# Nanobody replacements at the interface with a DUF739 protein

The starting design was a nanobody modelled against one face of a DUF739 domain-containing protein from Eubacteriales. The structures and binding effects described here were predicted by computation, not measured.

Target: MNKQLLQSYIVKYDGNQKNLAEALGISLSRLNAKMNCYGGAEFTQSEMAFIKARYGLGDEEFNQIFFANLVS

Starting nanobody: QVQLQESGGGLVQAGGSLRLSCAASGTGYIINLMGWYRQAPGKEREFVATITSGGTAVYADSVKGRFTISRDNAKNTVYLQMNSLKPEDTAVYYCAVTVRRPDDDDDSTDYWGQGTQVTVSS

Co-folded model of the target and the binder:
């Protein structure tokens, strides 16, 4: 996941991570864990679909955020 | 474990309306997102709508203005009011919920219903 790119959309549309966390119904700490993949934390398909629709992401932008890979 | 019970599907003519319901039950969980997805024959499952526990709804572009999602938190039930139905809305509609345990910062998990058929004839 490209957390910097997601953060840019968070700032643009929600202002801060706390507002996105509130919209998702999770704590700010939980949102941060998912963005950093701590302890195996991940966004579910439903959570990713919510973010896609909330920020009006196209398929390319969505894939760049959630399916960005670091080679090796 | 969460159990989902869907109802309200059926056959309707184009321009008609249907209301889907999905009740979530189970112990030891907090329900965050409740939503609807659909899968037409030979196609991938696609997002329709989801609603937060606070009542904020998001929709796929293809259903905006025609479908309304709502929820009753006391009953853990989500509804999809489908108006101005078109033949392309024909699909199996799946209820999905995102849950977490009330322990601290536990992981989120999606649970899926068995699906209810919606058929819109022209």
């Amino acid at each position: 996941m490209n957390k910097q790119l997601l953060q840019s959309y968070i700032v643009k549309y929600d202002g801060n991570q706390k507002n996105l966390a509130e919209a998702l119904g999770i704590s700010l700490s939980r949102l941060n864990a998912k963005m950093n993949c701590y302890g195996g934390a991940e966004f579910t398909q439903s959570e990713m679909a919510f973010i896609k629709a909330r920020y009006g992401l196209g398929d390319e932008e969505f894939n760049q955020i959630f399916f960005a890979n670091l080679v090796s | 474990q969460v159990q989902l019970q869907e109802s309200g599907g059926g056959l309707v003519q184009a321009g008609g309306s249907l209301r889907l319901s999905c009740a979530a039950s189970g112990t030891g969980y907090i329900i965050n997102l409740m939503g609807w997805y659909r899968q037409a024959p030979g196609k991938e499952r696609e997002f329709v709508a989801t609603i937060t526990s606070g009542g904020t709804a998001v929709y796929a572009d293809s259903v905006k203005g025609r479908f309304t999602i709502s929820r009753d938190n006391a009953k853990n039930t989500v509804y999809l009011q489908m108006n101005s139905l078109k033949p392309e809305d024909t699909a199996v509609y799946y209820c999905a919920v995102t849950v977490r345990r009330p322990d601290d910062d536990d992981d989120s998990t999606d649970y899926w219903g068995q699906g209810t058929q919606v058929t819109v004839s022209s």

Numbering runs sequentially along each chain, without an antibody scheme. The binder's Leu33 (CDR1), Phe47 (framework), and Thr50, Thr52 and Val58 (CDR2) lay along a target helix, around its Phe50. CDR3 made polar contacts with the target's Arg30, Lys34 and Thr44 through Glu47. Each mutant was built on the baseline, the best design up to that point.

## CDR3 and the target's Arg30 and Lys34

Asp106Arg + Ser108Thr was favored by the calculation and became the baseline. In CDR3, Thr108 kept serine's hydrogen bonds to the target's Lys34 and Glu47, while residue 106 only grazed the target's Arg30 before and after. These contacts do not explain the gain.

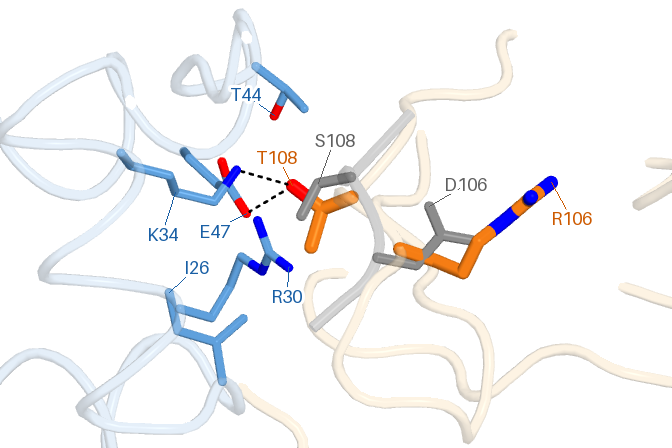
Ser108Thr and Asp106Arg near the target's Arg30, Lys34 and Glu47, with old side chains gray, new ones orange and target residues blue. The close-ups each come from a single predicted structure, whose polar contacts are dashed; the description keeps to bonds found in a majority of the models.

## CDR1 and its neighboring loops

The calculation disfavored Leu33Val + Asp104Asn. Leu33 had rested against the target's Ser46, Glu47 and Phe50. In a different pose, valine touched Ser46 and made a backbone hydrogen bond to target Gln45, while residue 104 lost its backbone bond to target Arg30. Valine may be too short to reach Phe50.

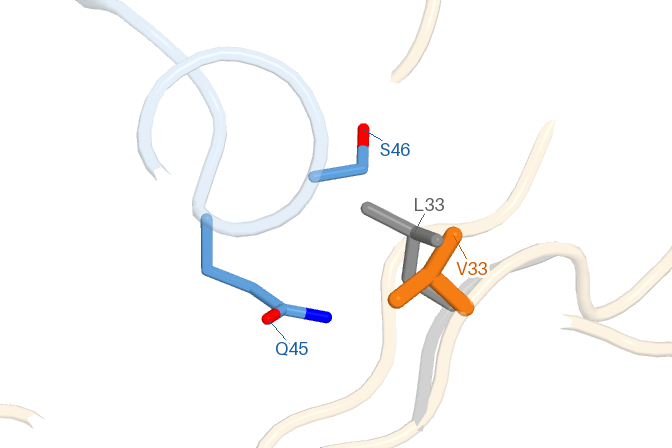
Leu33Val by the target's Gln45 and Ser46, with the old binder overlaid on the new pose.

Asn32Ser + Thr56Glu was favored, and both replacements were carried forward. Ser32 kept a hydrogen bond to the backbone of target Leu24 but lost the one to Gly25. In CDR2, Thr56 had hardly reached the target's Arg54, whereas the longer, acidic glutamate formed a salt bridge with it, a plausible source of the gain. Binder Arg106 also acquired a backbone bond to target Arg30.

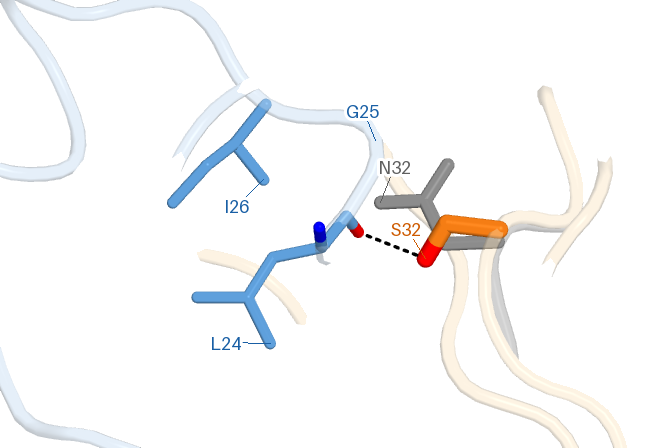
Asn32Ser beside the target's Leu24, Gly25 and Ile26.

Ser32Tyr + Thr52Val was strongly disfavored. No reliable binding arrangement emerged, so only the old contacts offer clues. Ser32 had sat against the target's backbone at Leu24 and Gly25, where a ring may not fit, and Thr52 had touched the target's Phe50.

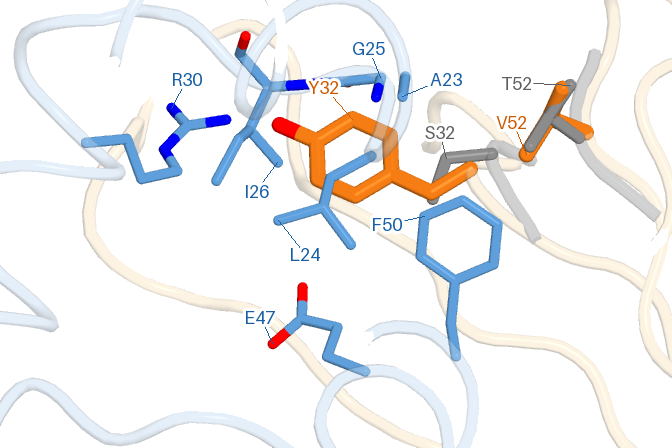
Ser32Tyr and Thr52Val overlaid on the baseline pose, near the target's Leu24, Gly25 and Phe50.

The calculation also came out heavily against Ser32Tyr + Leu33Gln, which could not be placed with confidence. Besides repeating the bulky tyrosine, it put a polar amide where leucine had met the target's Phe50 ring. Either could have been responsible.

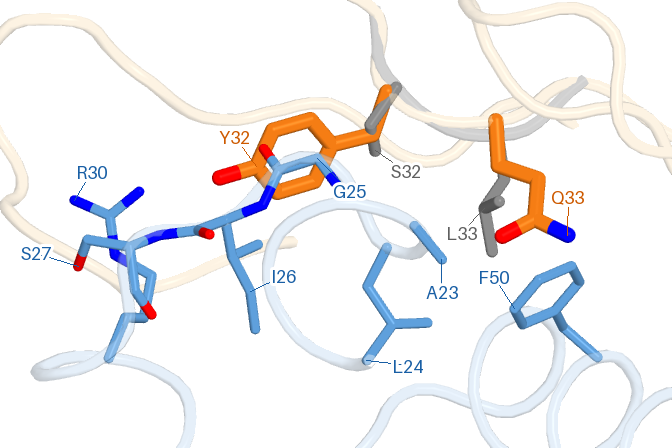
Leu33Gln and Ser32Tyr overlaid on the baseline pose, near the target's Leu24, Gly25 and Phe50.

Glu56Pro + Thr98Asn was disfavored by a wide margin. Thr98 in CDR3 had leaned on the target's Glu47, and asparagine added hydrogen bonds to that residue, Thr44 and Ser46. However, proline gave up the salt bridge to target Arg54, and the binder's Ser32 and Tyr37 lost hydrogen bonds. The new bonds apparently did not compensate, and proline may also have strained CDR2.

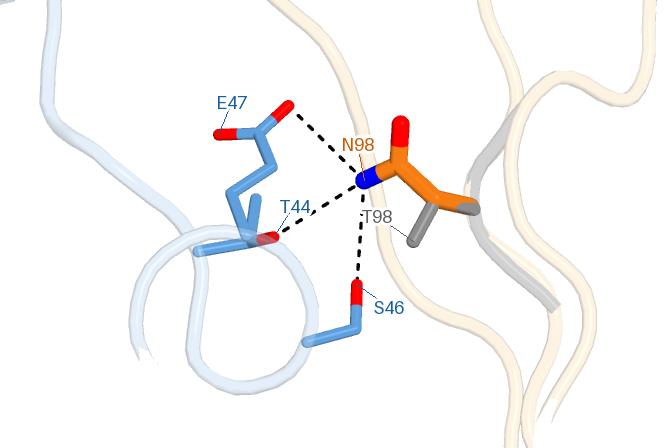
Thr98Asn among the target's Thr44, Ser46 and Glu47.

Ser32Asp + Asp105Ser was strongly disfavored too, and its placement was uncertain. Asp105 had only brushed the target's Arg30, while Ser32 had bonded to the backbone of target Leu24. Aspartate cannot ordinarily donate a hydrogen bond, so it may be a poor neighbor for backbone carbonyls.

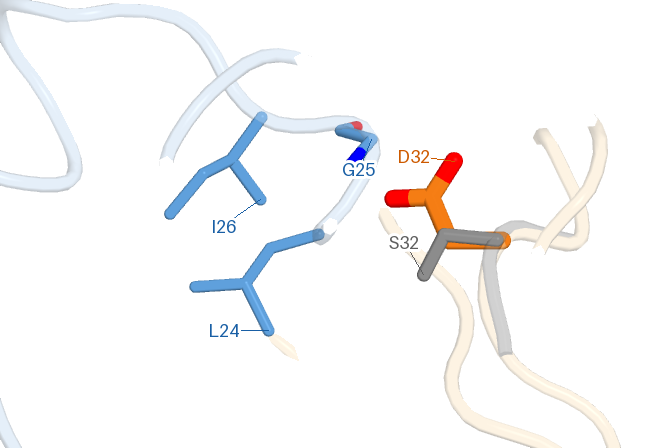
Ser32Asp overlaid on the baseline pose, by the target's Leu24, Gly25 and Ile26.

## The target's Gly25 loop and the start of its Phe50 helix

The calculation firmly disfavored Arg100Ile + Asp110Glu, both in CDR3. Arg100 had bonded to the backbone of target Gly25, despite the like charge of Arg30 nearby. Asp110 had bonded to the target's Thr44 and Ser46 and to the backbone of Gln45 and Ser46. The pose shifted, and neither new residue held a steady contact. Isoleucine has no side-chain donor, and glutamate may be too long for aspartate's site.

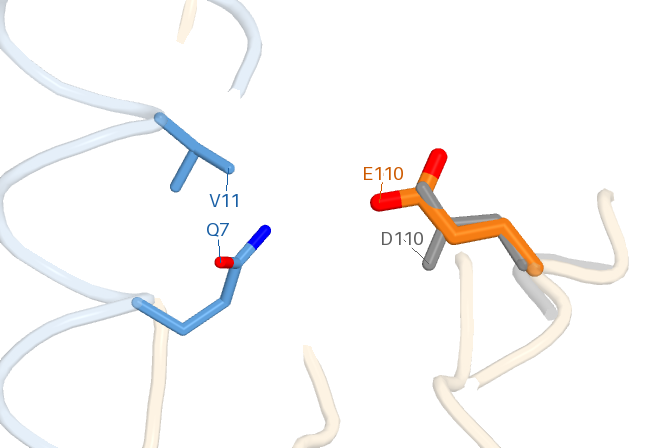
Asp110Glu near the target's Gln7 and Val11, with the old binder overlaid on the new pose.

Ser32Asn + Arg106Ser was favored and became the new baseline. The restored asparagine bonded to the backbone of both Leu24 and Gly25 on the target and nestled against them, probably helped by its amide's extra reach. Residue 106 lost its backbone bond to target Arg30, but binder Asp105 gained one, and Glu56 settled against target Phe50. The two replacements' shares cannot be separated.

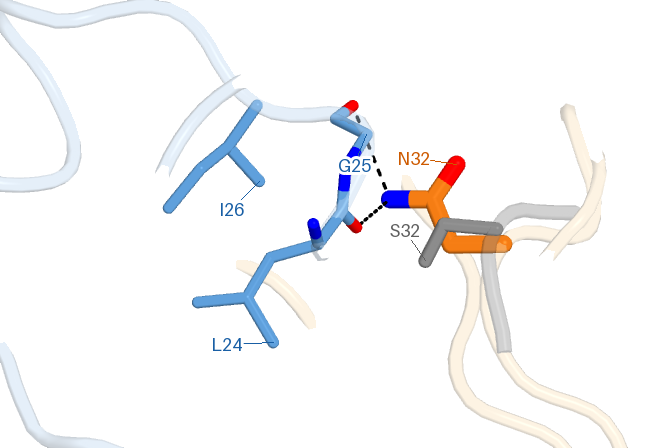
Ser32Asn beside the target's Leu24, Gly25 and Ile26.

## The CDR2 edge and acidic CDR3

Val58Glu + Asp107Ala was heavily disfavored, with no dependable model of the complex. Val58 had covered the target's Phe50, Ala53 and Arg54, a largely nonpolar spot that may not tolerate a buried charge. Alanine also removed Asp107's carboxylate, which in this baseline formed a salt bridge to target Lys34 and bonded to the backbone of Glu42.

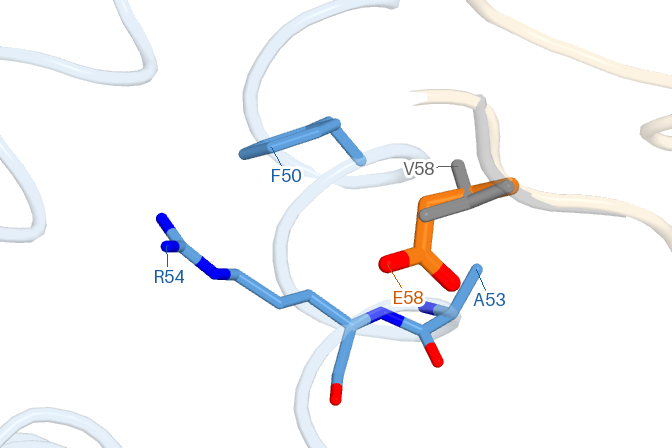
Val58Glu overlaid on the baseline pose, against the target's Phe50, Ala53 and Arg54.

The calculation disfavored Tyr59Leu + Asp107Tyr. Tyr59 had been at the fringe of target Ala53, but in a different pose Leu59 made a backbone bond to target Lys12. Tyr107 found no lasting partner, suggesting that the lost charge pair with target Lys34 had helped position the binder.

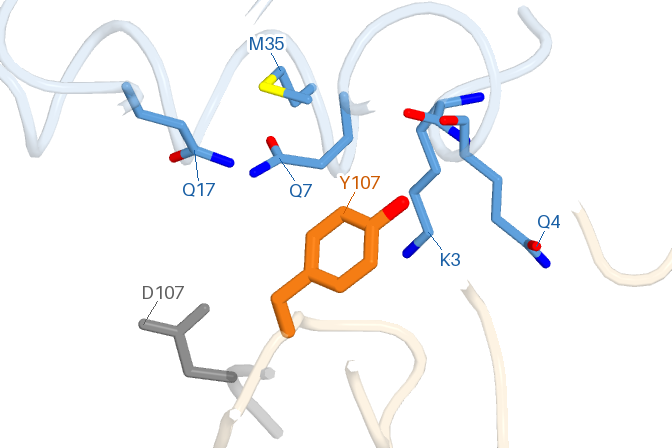
Asp107Tyr near the target's Gln4, Gln7 and Met35, with the old binder overlaid on the new pose.

## CDR1 and CDR3 across the interface

Leu33Tyr + Arg100Lys was strongly disfavored and gave no trustworthy pose. Tyrosine may have overfilled leucine's place against the target's Phe50 helix. Lysine kept the positive charge but might not reproduce arginine's bond to the backbone of target Gly25.

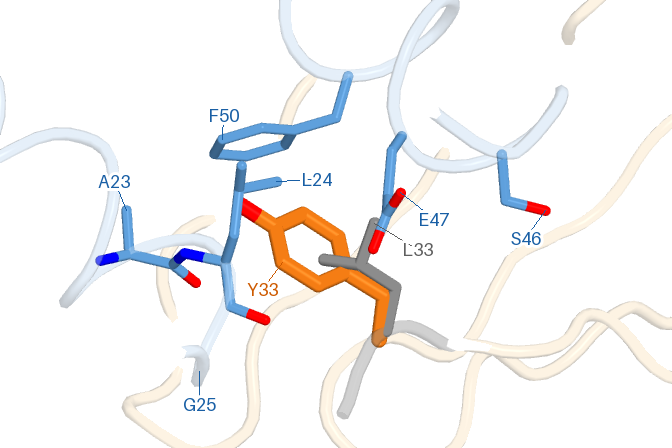
Leu33Tyr overlaid on the baseline pose, among the target's Leu24, Glu47 and Phe50.

Asp105Tyr + Asp107Gln was disfavored. Tyr105 kept the backbone bond to target Arg30, which needs no particular side chain. Neutral Gln107 merely skimmed Arg30 and lost aspartate's contacts with the target's Lys34, Ala41 and Glu42, making it the likelier cause.

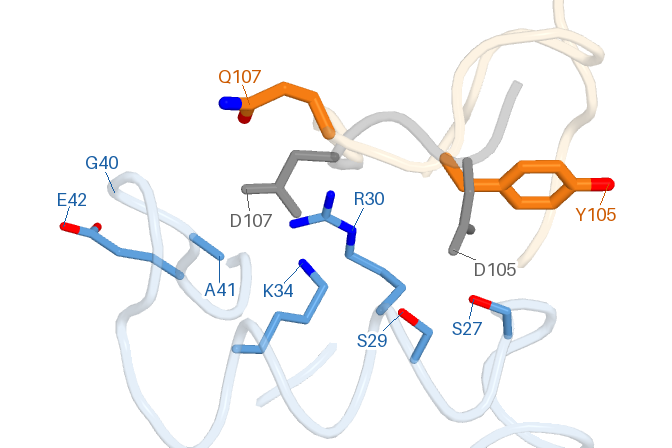
Asp107Gln and Asp105Tyr near the target's Arg30, Lys34 and Glu42.

The calculation went strongly against Gly28Ile + Leu33Phe, both in CDR1. Residue 28 had no stable target contact in either form. Phe33 kept the target's Glu47 and Phe50 but traded Ser46 for Leu24, while the binder's Asn32, Phe47 and Val58 each lost some packing. The ring may have wedged the surfaces apart, though losing a flexible glycine could also matter.

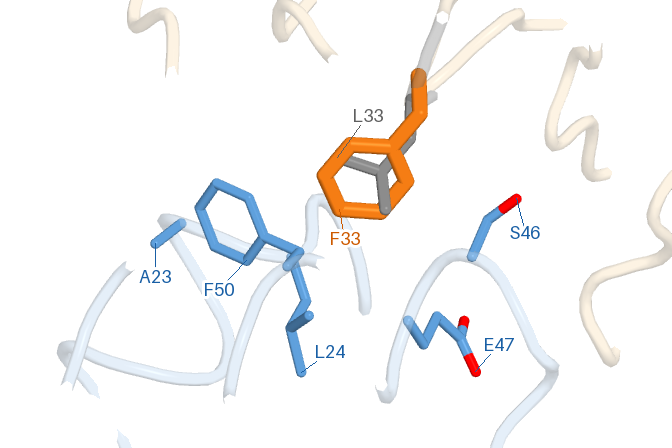
Leu33Phe among the target's Leu24, Glu47 and Phe50.

Leu33Trp + Ser106Asn was sharply disfavored, and the binder could not be positioned reliably. Ser106 had scarcely touched target Arg30, so suspicion falls on fitting a large indole into leucine's space beside target Phe50.

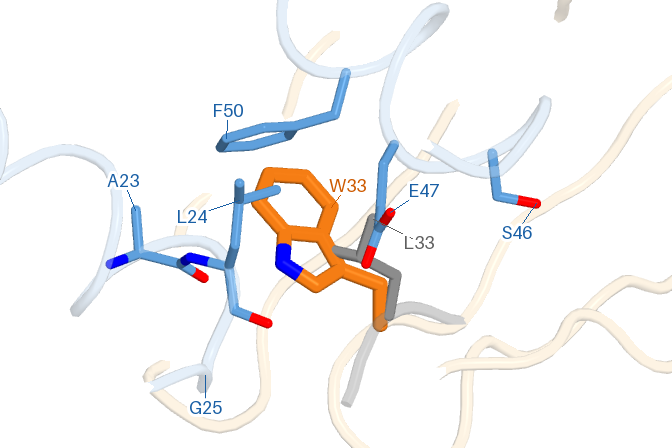
Leu33Trp overlaid on the baseline pose, near the target's Leu24, Glu47 and Phe50.

Leu33Ile + Ser106Thr was also disfavored by a large margin. Ile33 left the Phe50 helix for the target's Gln4 and Gln7, and Thr106 grazed the target's own Asn32 instead of Arg30. Isoleucine matches leucine in size but, like valine, branches close to the backbone, so shape probably matters here too.

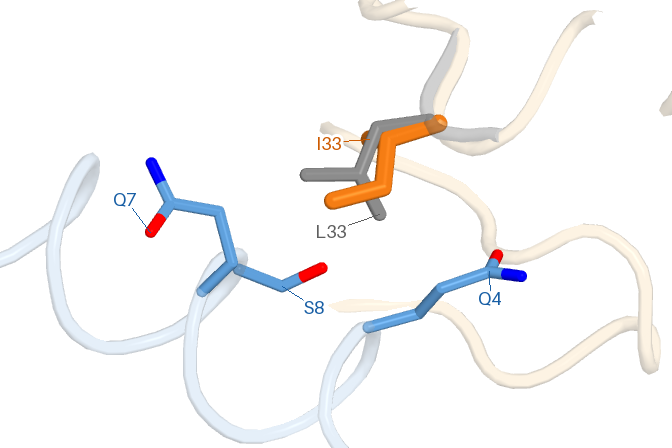
Leu33Ile by the target's Gln4, Gln7 and Ser8, with the old binder overlaid on the new pose.

The calculation strongly disfavored Asn32Ser + Leu33Phe. Ser32 touched target Gly25 but made none of asparagine's hydrogen bonds. Phe33 again traded target Ser46 for Leu24, and the binder's Glu56 and Val58 lost packing against target Phe50 and Arg54, respectively. Since Ser32 had been part of an earlier baseline, phenylalanine is the stronger suspect.

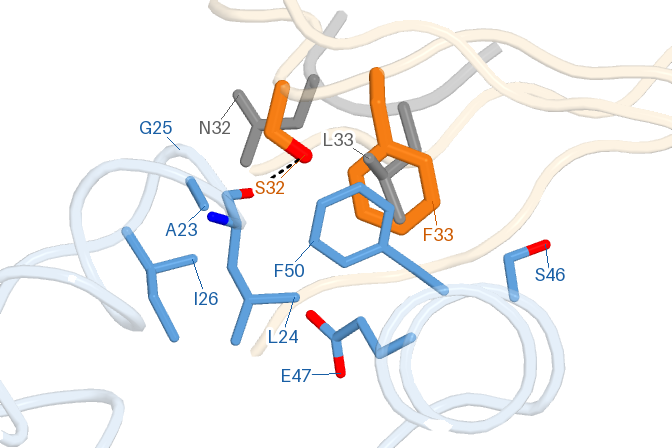
Leu33Phe and Asn32Ser near the target's Leu24, Gly25 and Phe50.

Asp107Gln + Asp110His was disfavored. The binder took a different pose in which neither residue engaged the target consistently. Losing both carboxylates plausibly released CDR3 from the target's Lys34 and from Thr44 through Ser46.

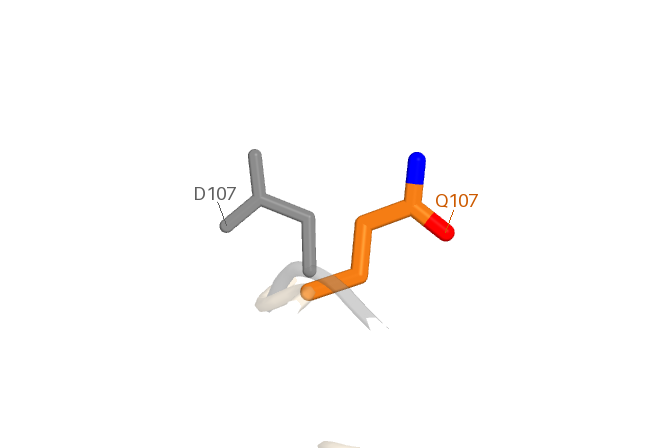
Asp107Gln, with the old binder overlaid on the new pose and no target residue close enough to draw.

## What the predictions favor on this target

The best design was the baseline reached with Ser32Asn + Arg106Ser, which differed from the start by Thr56Glu + Asp106Ser + Ser108Thr. The calculation strongly favored it over the starting nanobody and modelled its interface with confidence.

Final nanobody: QVQLQESGGGLVQAGGSLRLSCAASGTGYIINLMGWYRQAPGKEREFVATITSGGEAVYADSVKGRFTISRDNAKNTVYLQMNSLKPEDTAVYYCAVTVRRPDDDSDTTDYWGQGTQVTVSS

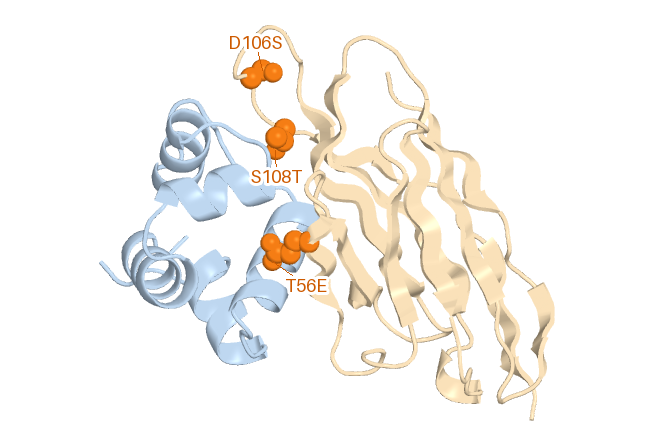
The final complex, with the target pale blue, the binder pale orange and side chains differing from the start as orange spheres.

Replacements always came in pairs, so preferences at single positions are inferences. Along the target's Phe50 helix, the predictions favor compact packing from the binder's Leu33, Thr52 and Val58, backed by framework Tyr37 and Phe47, with an acidic Glu56 reaching the target's Arg54. Every mutant that replaced Leu33 was disfavored, whether the new side chain was smaller, differently branched, polar or aromatic.

Around that patch, they favor well-placed polar groups on the binder: a small donor at 32, preferably asparagine, and Arg100 for the target's Leu24–Gly25 backbone; Asp107 for its Lys34; a hydroxyl at 108 for its Lys34 and Glu47; and short, acidic Asp110 for its Thr44 through Ser46. Binder position 106 appeared more permissive. The predictions argue against bulk or negative charge at 32, charge at 58, proline at 56, and giving up the aspartates at 107 and 110.